The target is an Rrf2 family transcriptional regulator from Thermodesulfobacteriaceae.

Target sequence: MEFGILEDYAVRMVLFLAQNNGKIISRGEISEAMAIPITVLARIGQTLEAAGIVEIHRGKRGGYKLRKPPEKITLLEVLESFIGKIAINKCVDNPNFCVREGVCPVNRIWKEINEKFRNLLRVDFKTLLEMEKTLT

Starting minibinder sequence: SMDRVYAMLEQVHIAFQAGREEEGFRLADELMNYAKRFAKQSDEKTRKLIVDALDVLVDLPDSIFRKIAERHGIEVDEEEDGVPELLDNWLTSN

All structures and binding effects described here, however plausible, are computed predictions rather than measurements.

The first design makes the change Leu9Lys, and its predicted binding is far worse than that of the starting sequence, which remains the working design. Leu9, in the binder's helix 1, rests against target Thr39. With lysine there, the binder cannot be placed reliably on the target. A likely reason is the cost of partly burying a charge where a nonpolar side chain sat.

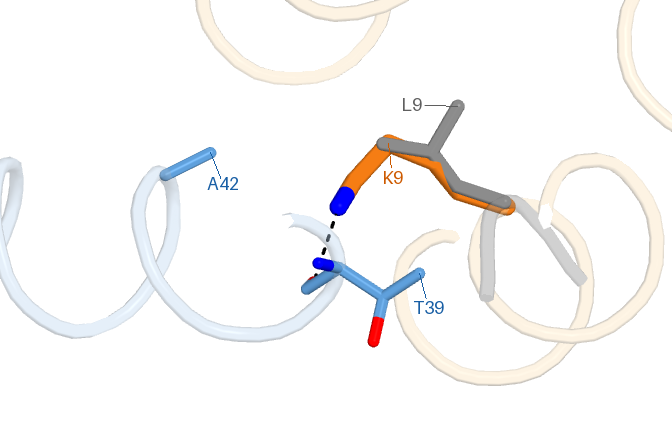
Leu9Lys beside target Thr39 and Ala42, with the old side chain gray, the new one orange and target residues blue. Dashes in these pictures mark polar contacts in a single prediction; the discussion ignores those that don't recur across predictions.

Predicted affinity after Leu9Phe stands below that of the working design. Phenylalanine keeps the position nonpolar, yet no dependable model of the complex emerges. Hydrophobicity alone seems insufficient beside target Thr39, where a rigid ring may fit less well than leucine's smaller, branched side chain.

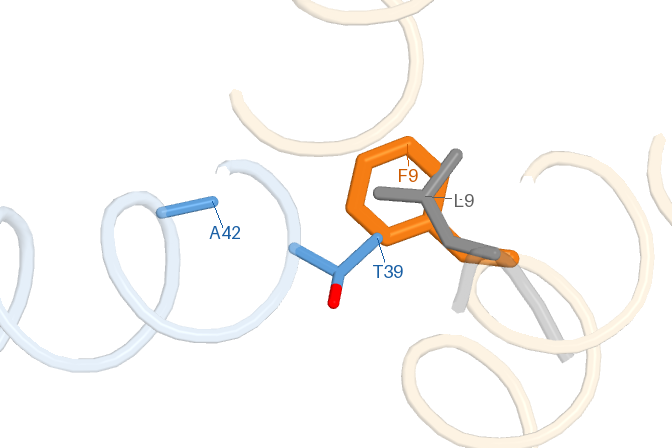
Leu9Phe near target Thr39 and Ala42.

The computed effect of Glu10Gln with Val56Glu on binding is strongly negative. Binder Glu10 in helix 1 only grazes target Thr39, while Val56 in helix 3 lies against target Arg27. A glutamate might in principle pair with that arginine, but the binding mode becomes uncertain. Putting a charge at a packing position is the likelier problem, although the changes are not tested apart.

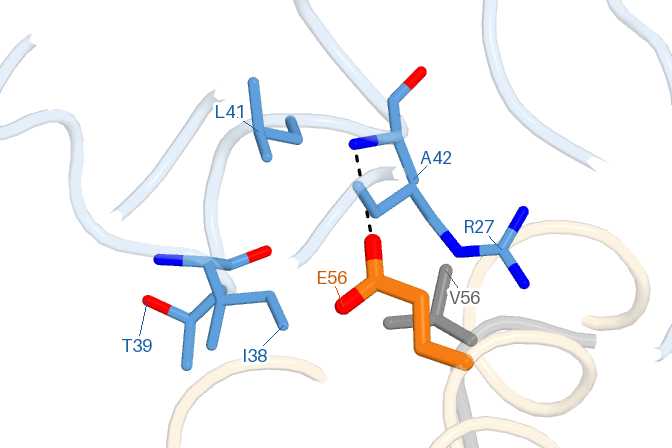
Val56Glu among target Arg27, Ile38, Thr39, Leu41 and Ala42.

For this binder, Asp52Ala is predicted to hinder binding. Asp52 in helix 3 leans on target Arg58 and forms a salt bridge with it, though it also sits near the like charge of target Glu49. The alanine design gives no trustworthy bound structure. Losing all polar bonding to the arginine from this position may cost more than relieving the repulsion gains.

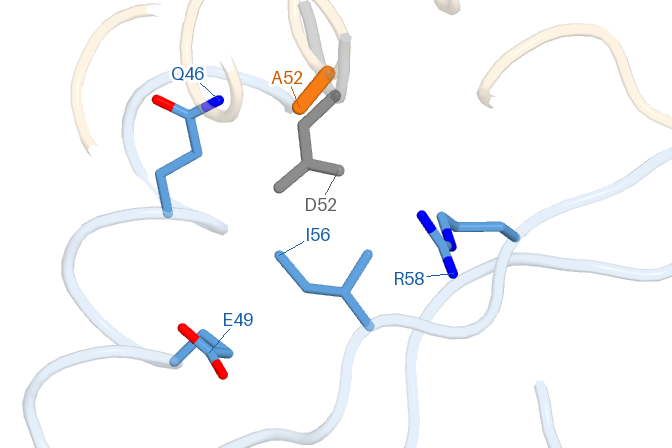
Asp52Ala with target Gln46, Glu49, Ile56 and Arg58.

With Tyr6Trp and Val56Gly installed, the design is expected to be an inferior binder. Tyr6 in helix 1 lies across target Ala42, Arg43 and Gln46, hydrogen bonding to the glutamine. Tryptophan enlarges that ring, while glycine removes the side chain touching target Arg27 and tends to loosen a helix. The modelled complex is too uncertain to show which change is responsible.

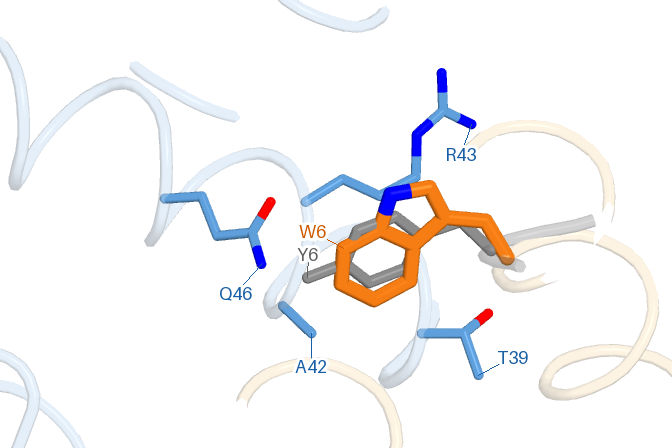
Tyr6Trp facing target Thr39, Ala42, Arg43 and Gln46.

Set against the working design, Glu80Trp comes out about equivalent in predicted binding and is not kept. Both side chains at this binder loop position touch target Lys60. That such different residues fare alike suggests a tolerant site, where contact with the lysine's hydrocarbon stem may serve as well as an opposite charge.

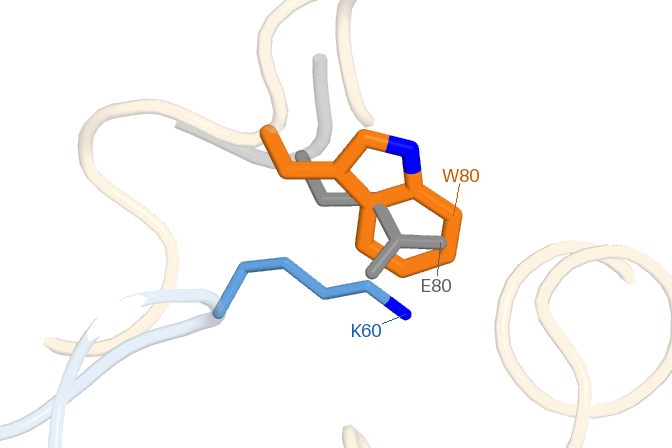
Glu80Trp next to target Lys60.

Modelled affinity after Tyr6Trp alone stands above that of the working design, and the change is carried forward. Like tyrosine, Trp6 covers target Ala42, Arg43 and Gln46 and hydrogen bonds to Gln46. With the same partners, the gain plausibly comes from the broader indole ring covering the target helix more fully. The result also points to Val56Gly as the harmful half of the earlier pair.

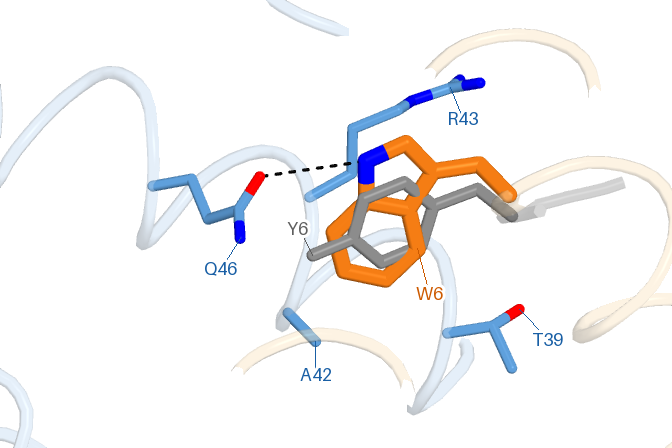
Tyr6Trp against target Thr39, Ala42, Arg43 and Gln46.

The predicted effect of the reversion Trp6Tyr together with Pro84Thr is negative. Tyrosine keeps the same target partners. Pro84 in binder helix 5 touches target Arg58 and Gly59, whereas threonine reaches only the arginine. Elsewhere, binder Val58 meets target Gly59, and binder Lys48 gains a salt bridge to target Glu49 but approaches the like charge of target Arg58. Giving up tryptophan could explain the loss, so threonine's share is unclear.

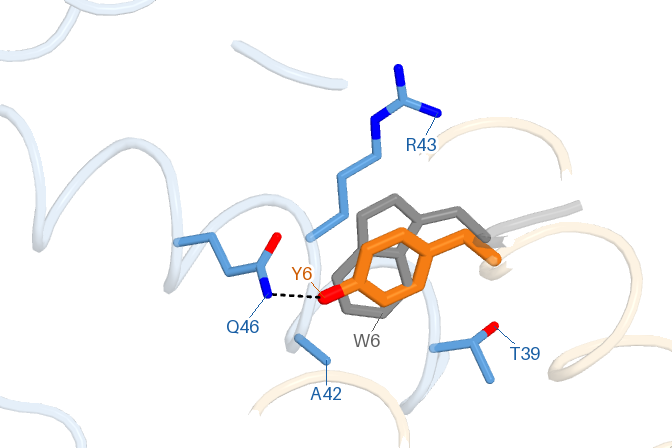
Trp6Tyr alongside target Thr39, Ala42, Arg43 and Gln46.

Combining Met2Tyr with Trp6Glu hinders binding in the model. Met2 in helix 1 hardly reaches target Gln46, while Tyr2 settles against target Arg43. Glu6 touches target Val40, and both it and binder Asp3 form salt bridges with target Arg43. Binder Val56 shifts from target Arg27 to Ile38, and binder Leu49 and Asp62 lose their respective bonds to target Gln46 and Lys60. The new charge pairs apparently cannot make up for the missing ring and these rearrangements.

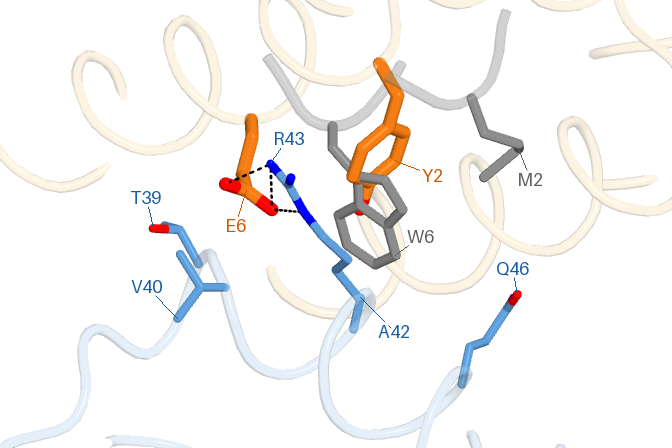
Trp6Glu and Met2Tyr with target Thr39, Val40, Ala42, Arg43 and Gln46.

With Leu49Gly and Asp52Glu in helix 3, the binder is predicted to be weaker. Glycine retains leucine's backbone hydrogen bond to target Gln46 but loses the packing against it. The longer Glu52 hydrogen bonds to that glutamine and touches target Ile56 and Arg58, without aspartate's salt bridge. Either loss could matter, as could a more flexible helix.

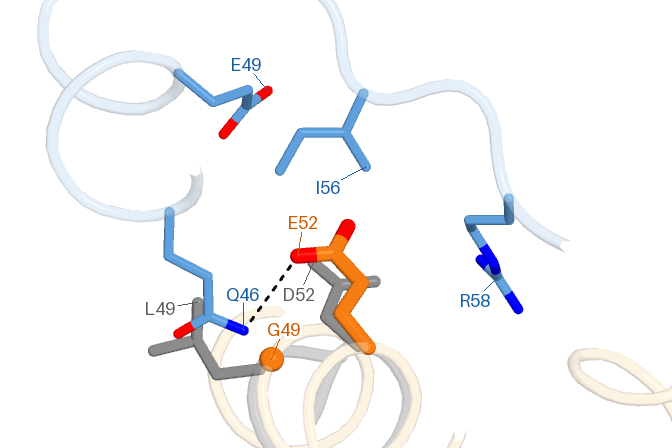
Asp52Glu and Leu49Gly near target Gln46, Glu49, Ile56 and Arg58.

Compared with the working design, Asp55Pro plus Glu80Lys is computed to bind far worse. Asp55 in helix 3 forms a salt bridge with target Arg27, lies against target Arg58 and hydrogen bonds to the backbone of target Gly59. Proline keeps only a backbone bond to target Arg27 and may distort the helix. Lys80 gives up glutamate's packing and, in this background, salt bridge with target Lys60. Binder Leu9 and Asp62 also lose their contacts, and new salt bridges from binder Asp3 and Lys48 evidently do not compensate.

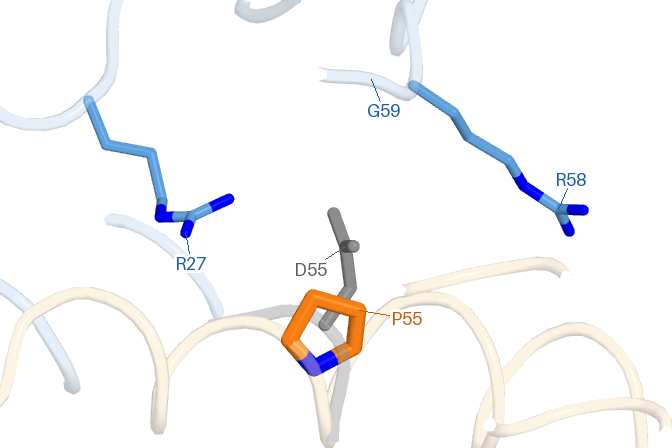
Asp55Pro beside target Arg27, Arg58 and Gly59.

Expected affinity after Asp52Gln and Val56Met falls far below that of the working design. Glutamine removes the charge that pairs with target Arg58, and methionine lengthens a side chain now nestled against target Arg27 and Ala42. Crowding at position 56 is a reasonable guess, but there is no reliable bound structure to confirm it.

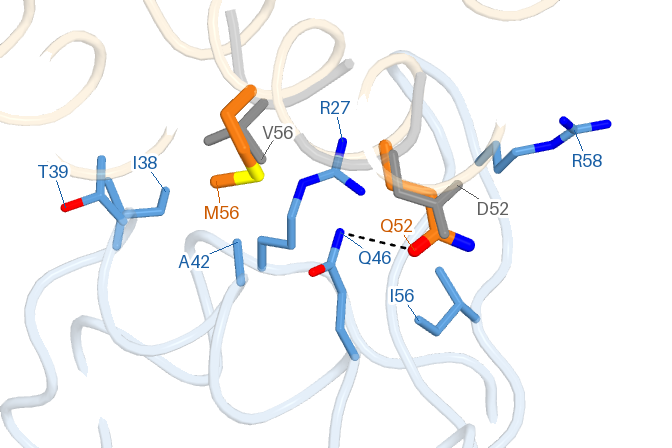
Val56Met and Asp52Gln amid target Arg27, Ile38, Thr39, Ala42, Gln46, Ile56 and Arg58.

The modelled effect of His13Phe with Glu80Met on binding is positive, and both join the working design. His13 in helix 1 touches only target Thr39 at this stage, while phenylalanine also reaches target Ile38, a natural partner for a nonpolar ring. Met80 stays against target Lys60 without the salt bridge, and binder Trp6 loses its hydrogen bond to target Gln46. Better nonpolar packing may outweigh those polar losses, though neither change can be credited alone.

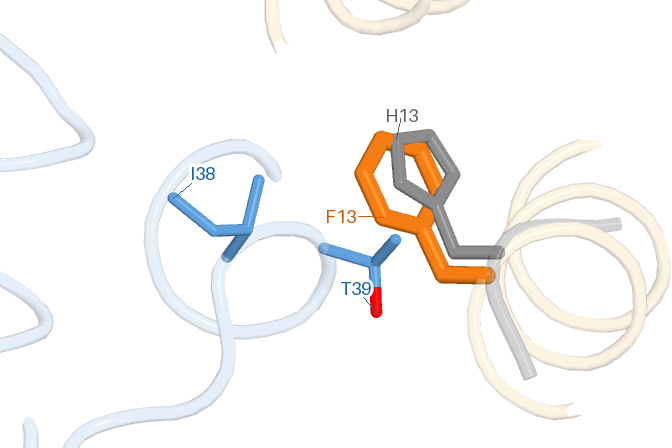
His13Phe facing target Ile38 and Thr39.

For this binder, Lys48Ser with Asp52Ser is predicted to help binding, and both are kept. Lys48 in helix 3 has no lasting target contact, whereas Ser48 makes hydrogen bonds to target Arg58, including a backbone one. Ser52 trades the salt bridge to that arginine for a hydrogen bond and removes the negative charge near target Glu49. Binder Val51 and Asp55 also close in on the arginine, suggesting that the small polar pair lets the helix fit around it more snugly.

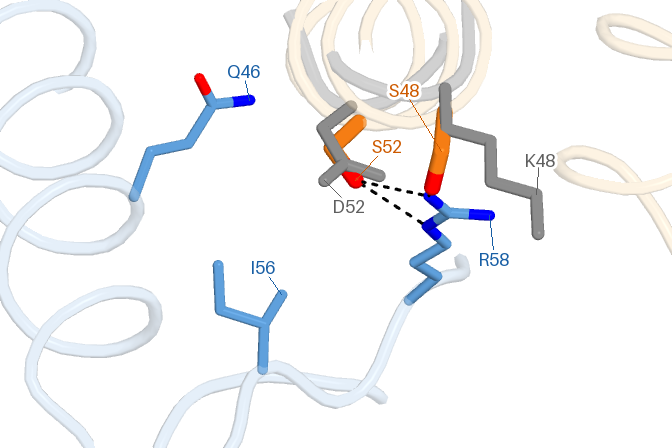
Asp52Ser and Lys48Ser with target Gln46, Ile56 and Arg58.

With Ser52Leu and Ala53His installed, the design is expected to bind less well. Leu52 touches target Gln46, Ile56 and Arg58, and its helix 3 neighbor His53 hydrogen bonds to the glutamine that alanine only brushed. However, binder positions 48 and 52 both lose their hydrogen bonds to target Arg58, and binder Leu49 loses its backbone bond to target Gln46. The added bulk seems to displace a more valuable polar network.

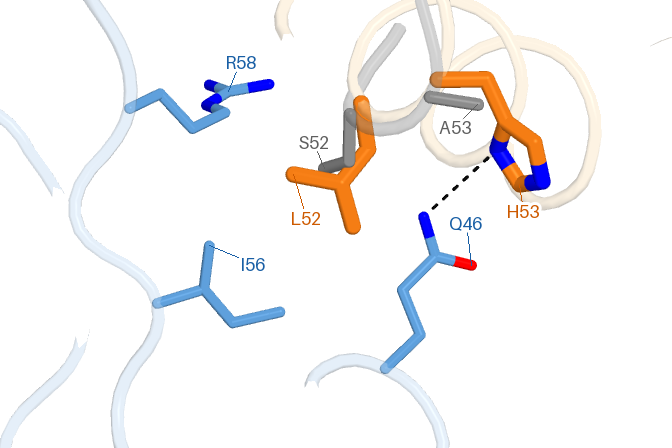
Ser52Leu and Ala53His near target Gln46, Ile56 and Arg58.

Relative to the working design, Asp81Ala with Pro84Leu gives far worse predicted binding. Alanine removes a salt bridge between the binder's loop and target Arg61. Leu84 keeps proline's contact with target Arg58 but, like threonine before it, misses target Gly59. Binder Ser48 and Val51 also let go of target Arg58, so the disturbance appears to spread along this target loop.

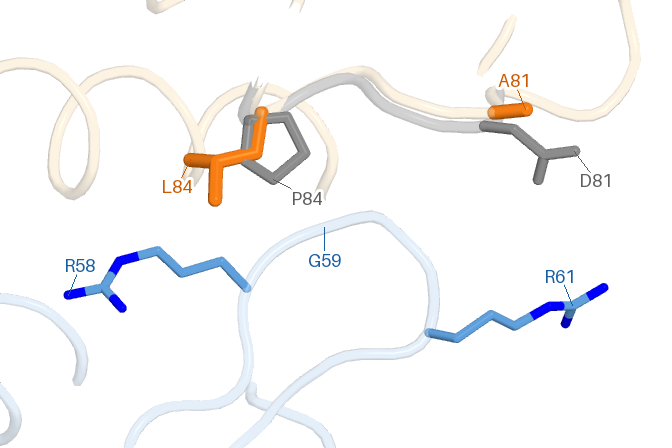
Pro84Leu and Asp81Ala beside target Arg58, Gly59 and Arg61.

Computed affinity after Trp6Tyr and Ser48Tyr stands roughly level with that of the working design, so neither is adopted. Tyr6 keeps the packing and adds hydrogen bonds to target Gln46 and the backbone of target Ala42. Tyr48 hydrogen bonds to target Glu49 and rests on target Arg58, which loses its bonds to both binder serines and its contact with binder Val51. Gains and losses may simply cancel.

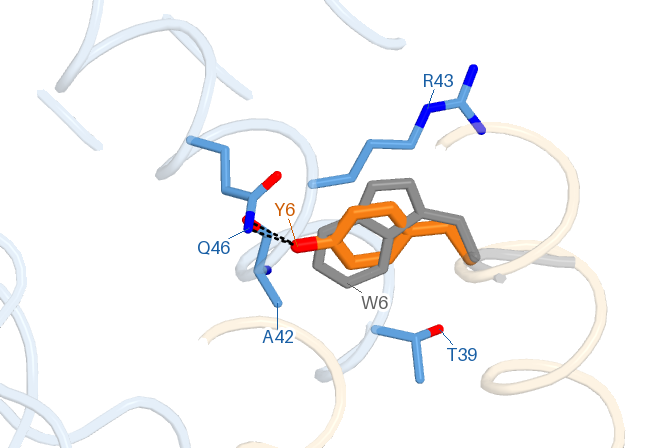
Trp6Tyr with target Thr39, Ala42, Arg43 and Gln46.

The best design of the series carries Tyr6Trp, His13Phe, Lys48Ser, Asp52Ser and Glu80Met. It is predicted to bind far better than the starting sequence, and its interface is modelled with confidence.

Final sequence: SMDRVWAMLEQVFIAFQAGREEEGFRLADELMNYAKRFAKQSDEKTRSLIVSALDVLVDLPDSIFRKIAERHGIEVDEEMDGVPELLDNWLTSN

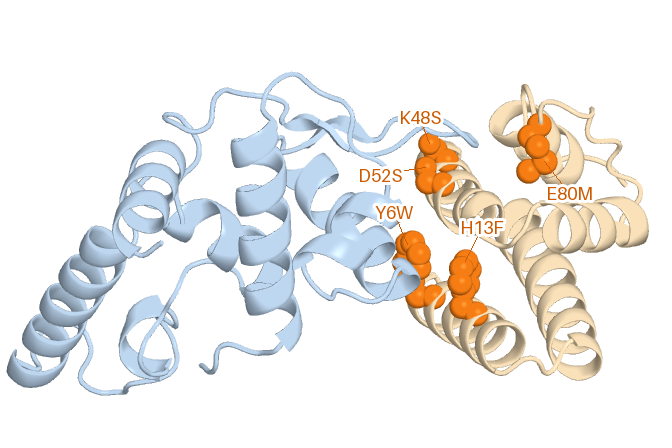
The whole final complex, with the target pale blue, the binder pale orange and side chains that differ from the start as orange spheres.

Against the target helix spanning Ile38 to Gln46, the predictions favor a largely nonpolar binder face: an aromatic ring at position 6, with tryptophan ahead of tyrosine when compared directly, leucine at 9 and 49, and phenylalanine at 13. Compact valine suits position 56, beside target Arg27 and Ala42, and designs with glutamate, glycine or methionine there all fare worse.

Around target Arg27 and the basic loop from Arg58 to Arg61, the favored binder has aspartates at 55 and 59 for target Arg27, at 62 for target Lys60 and at 81 for target Arg61, although 59 and 62 are never varied. Target Arg58 is well served by the binder's serine pair at 48 and 52, with Val51 and Pro84 alongside. Position 80 accepts nonpolar side chains that lie against target Lys60.

The predictions disfavor lysine or phenylalanine at binder position 9 and alanine at 52. On the less direct evidence of paired changes, they also argue against an acid at 6, glycine or proline in helix 3, added bulk at 52 and 53, lysine at 80, and replacing Asp81 or Pro84.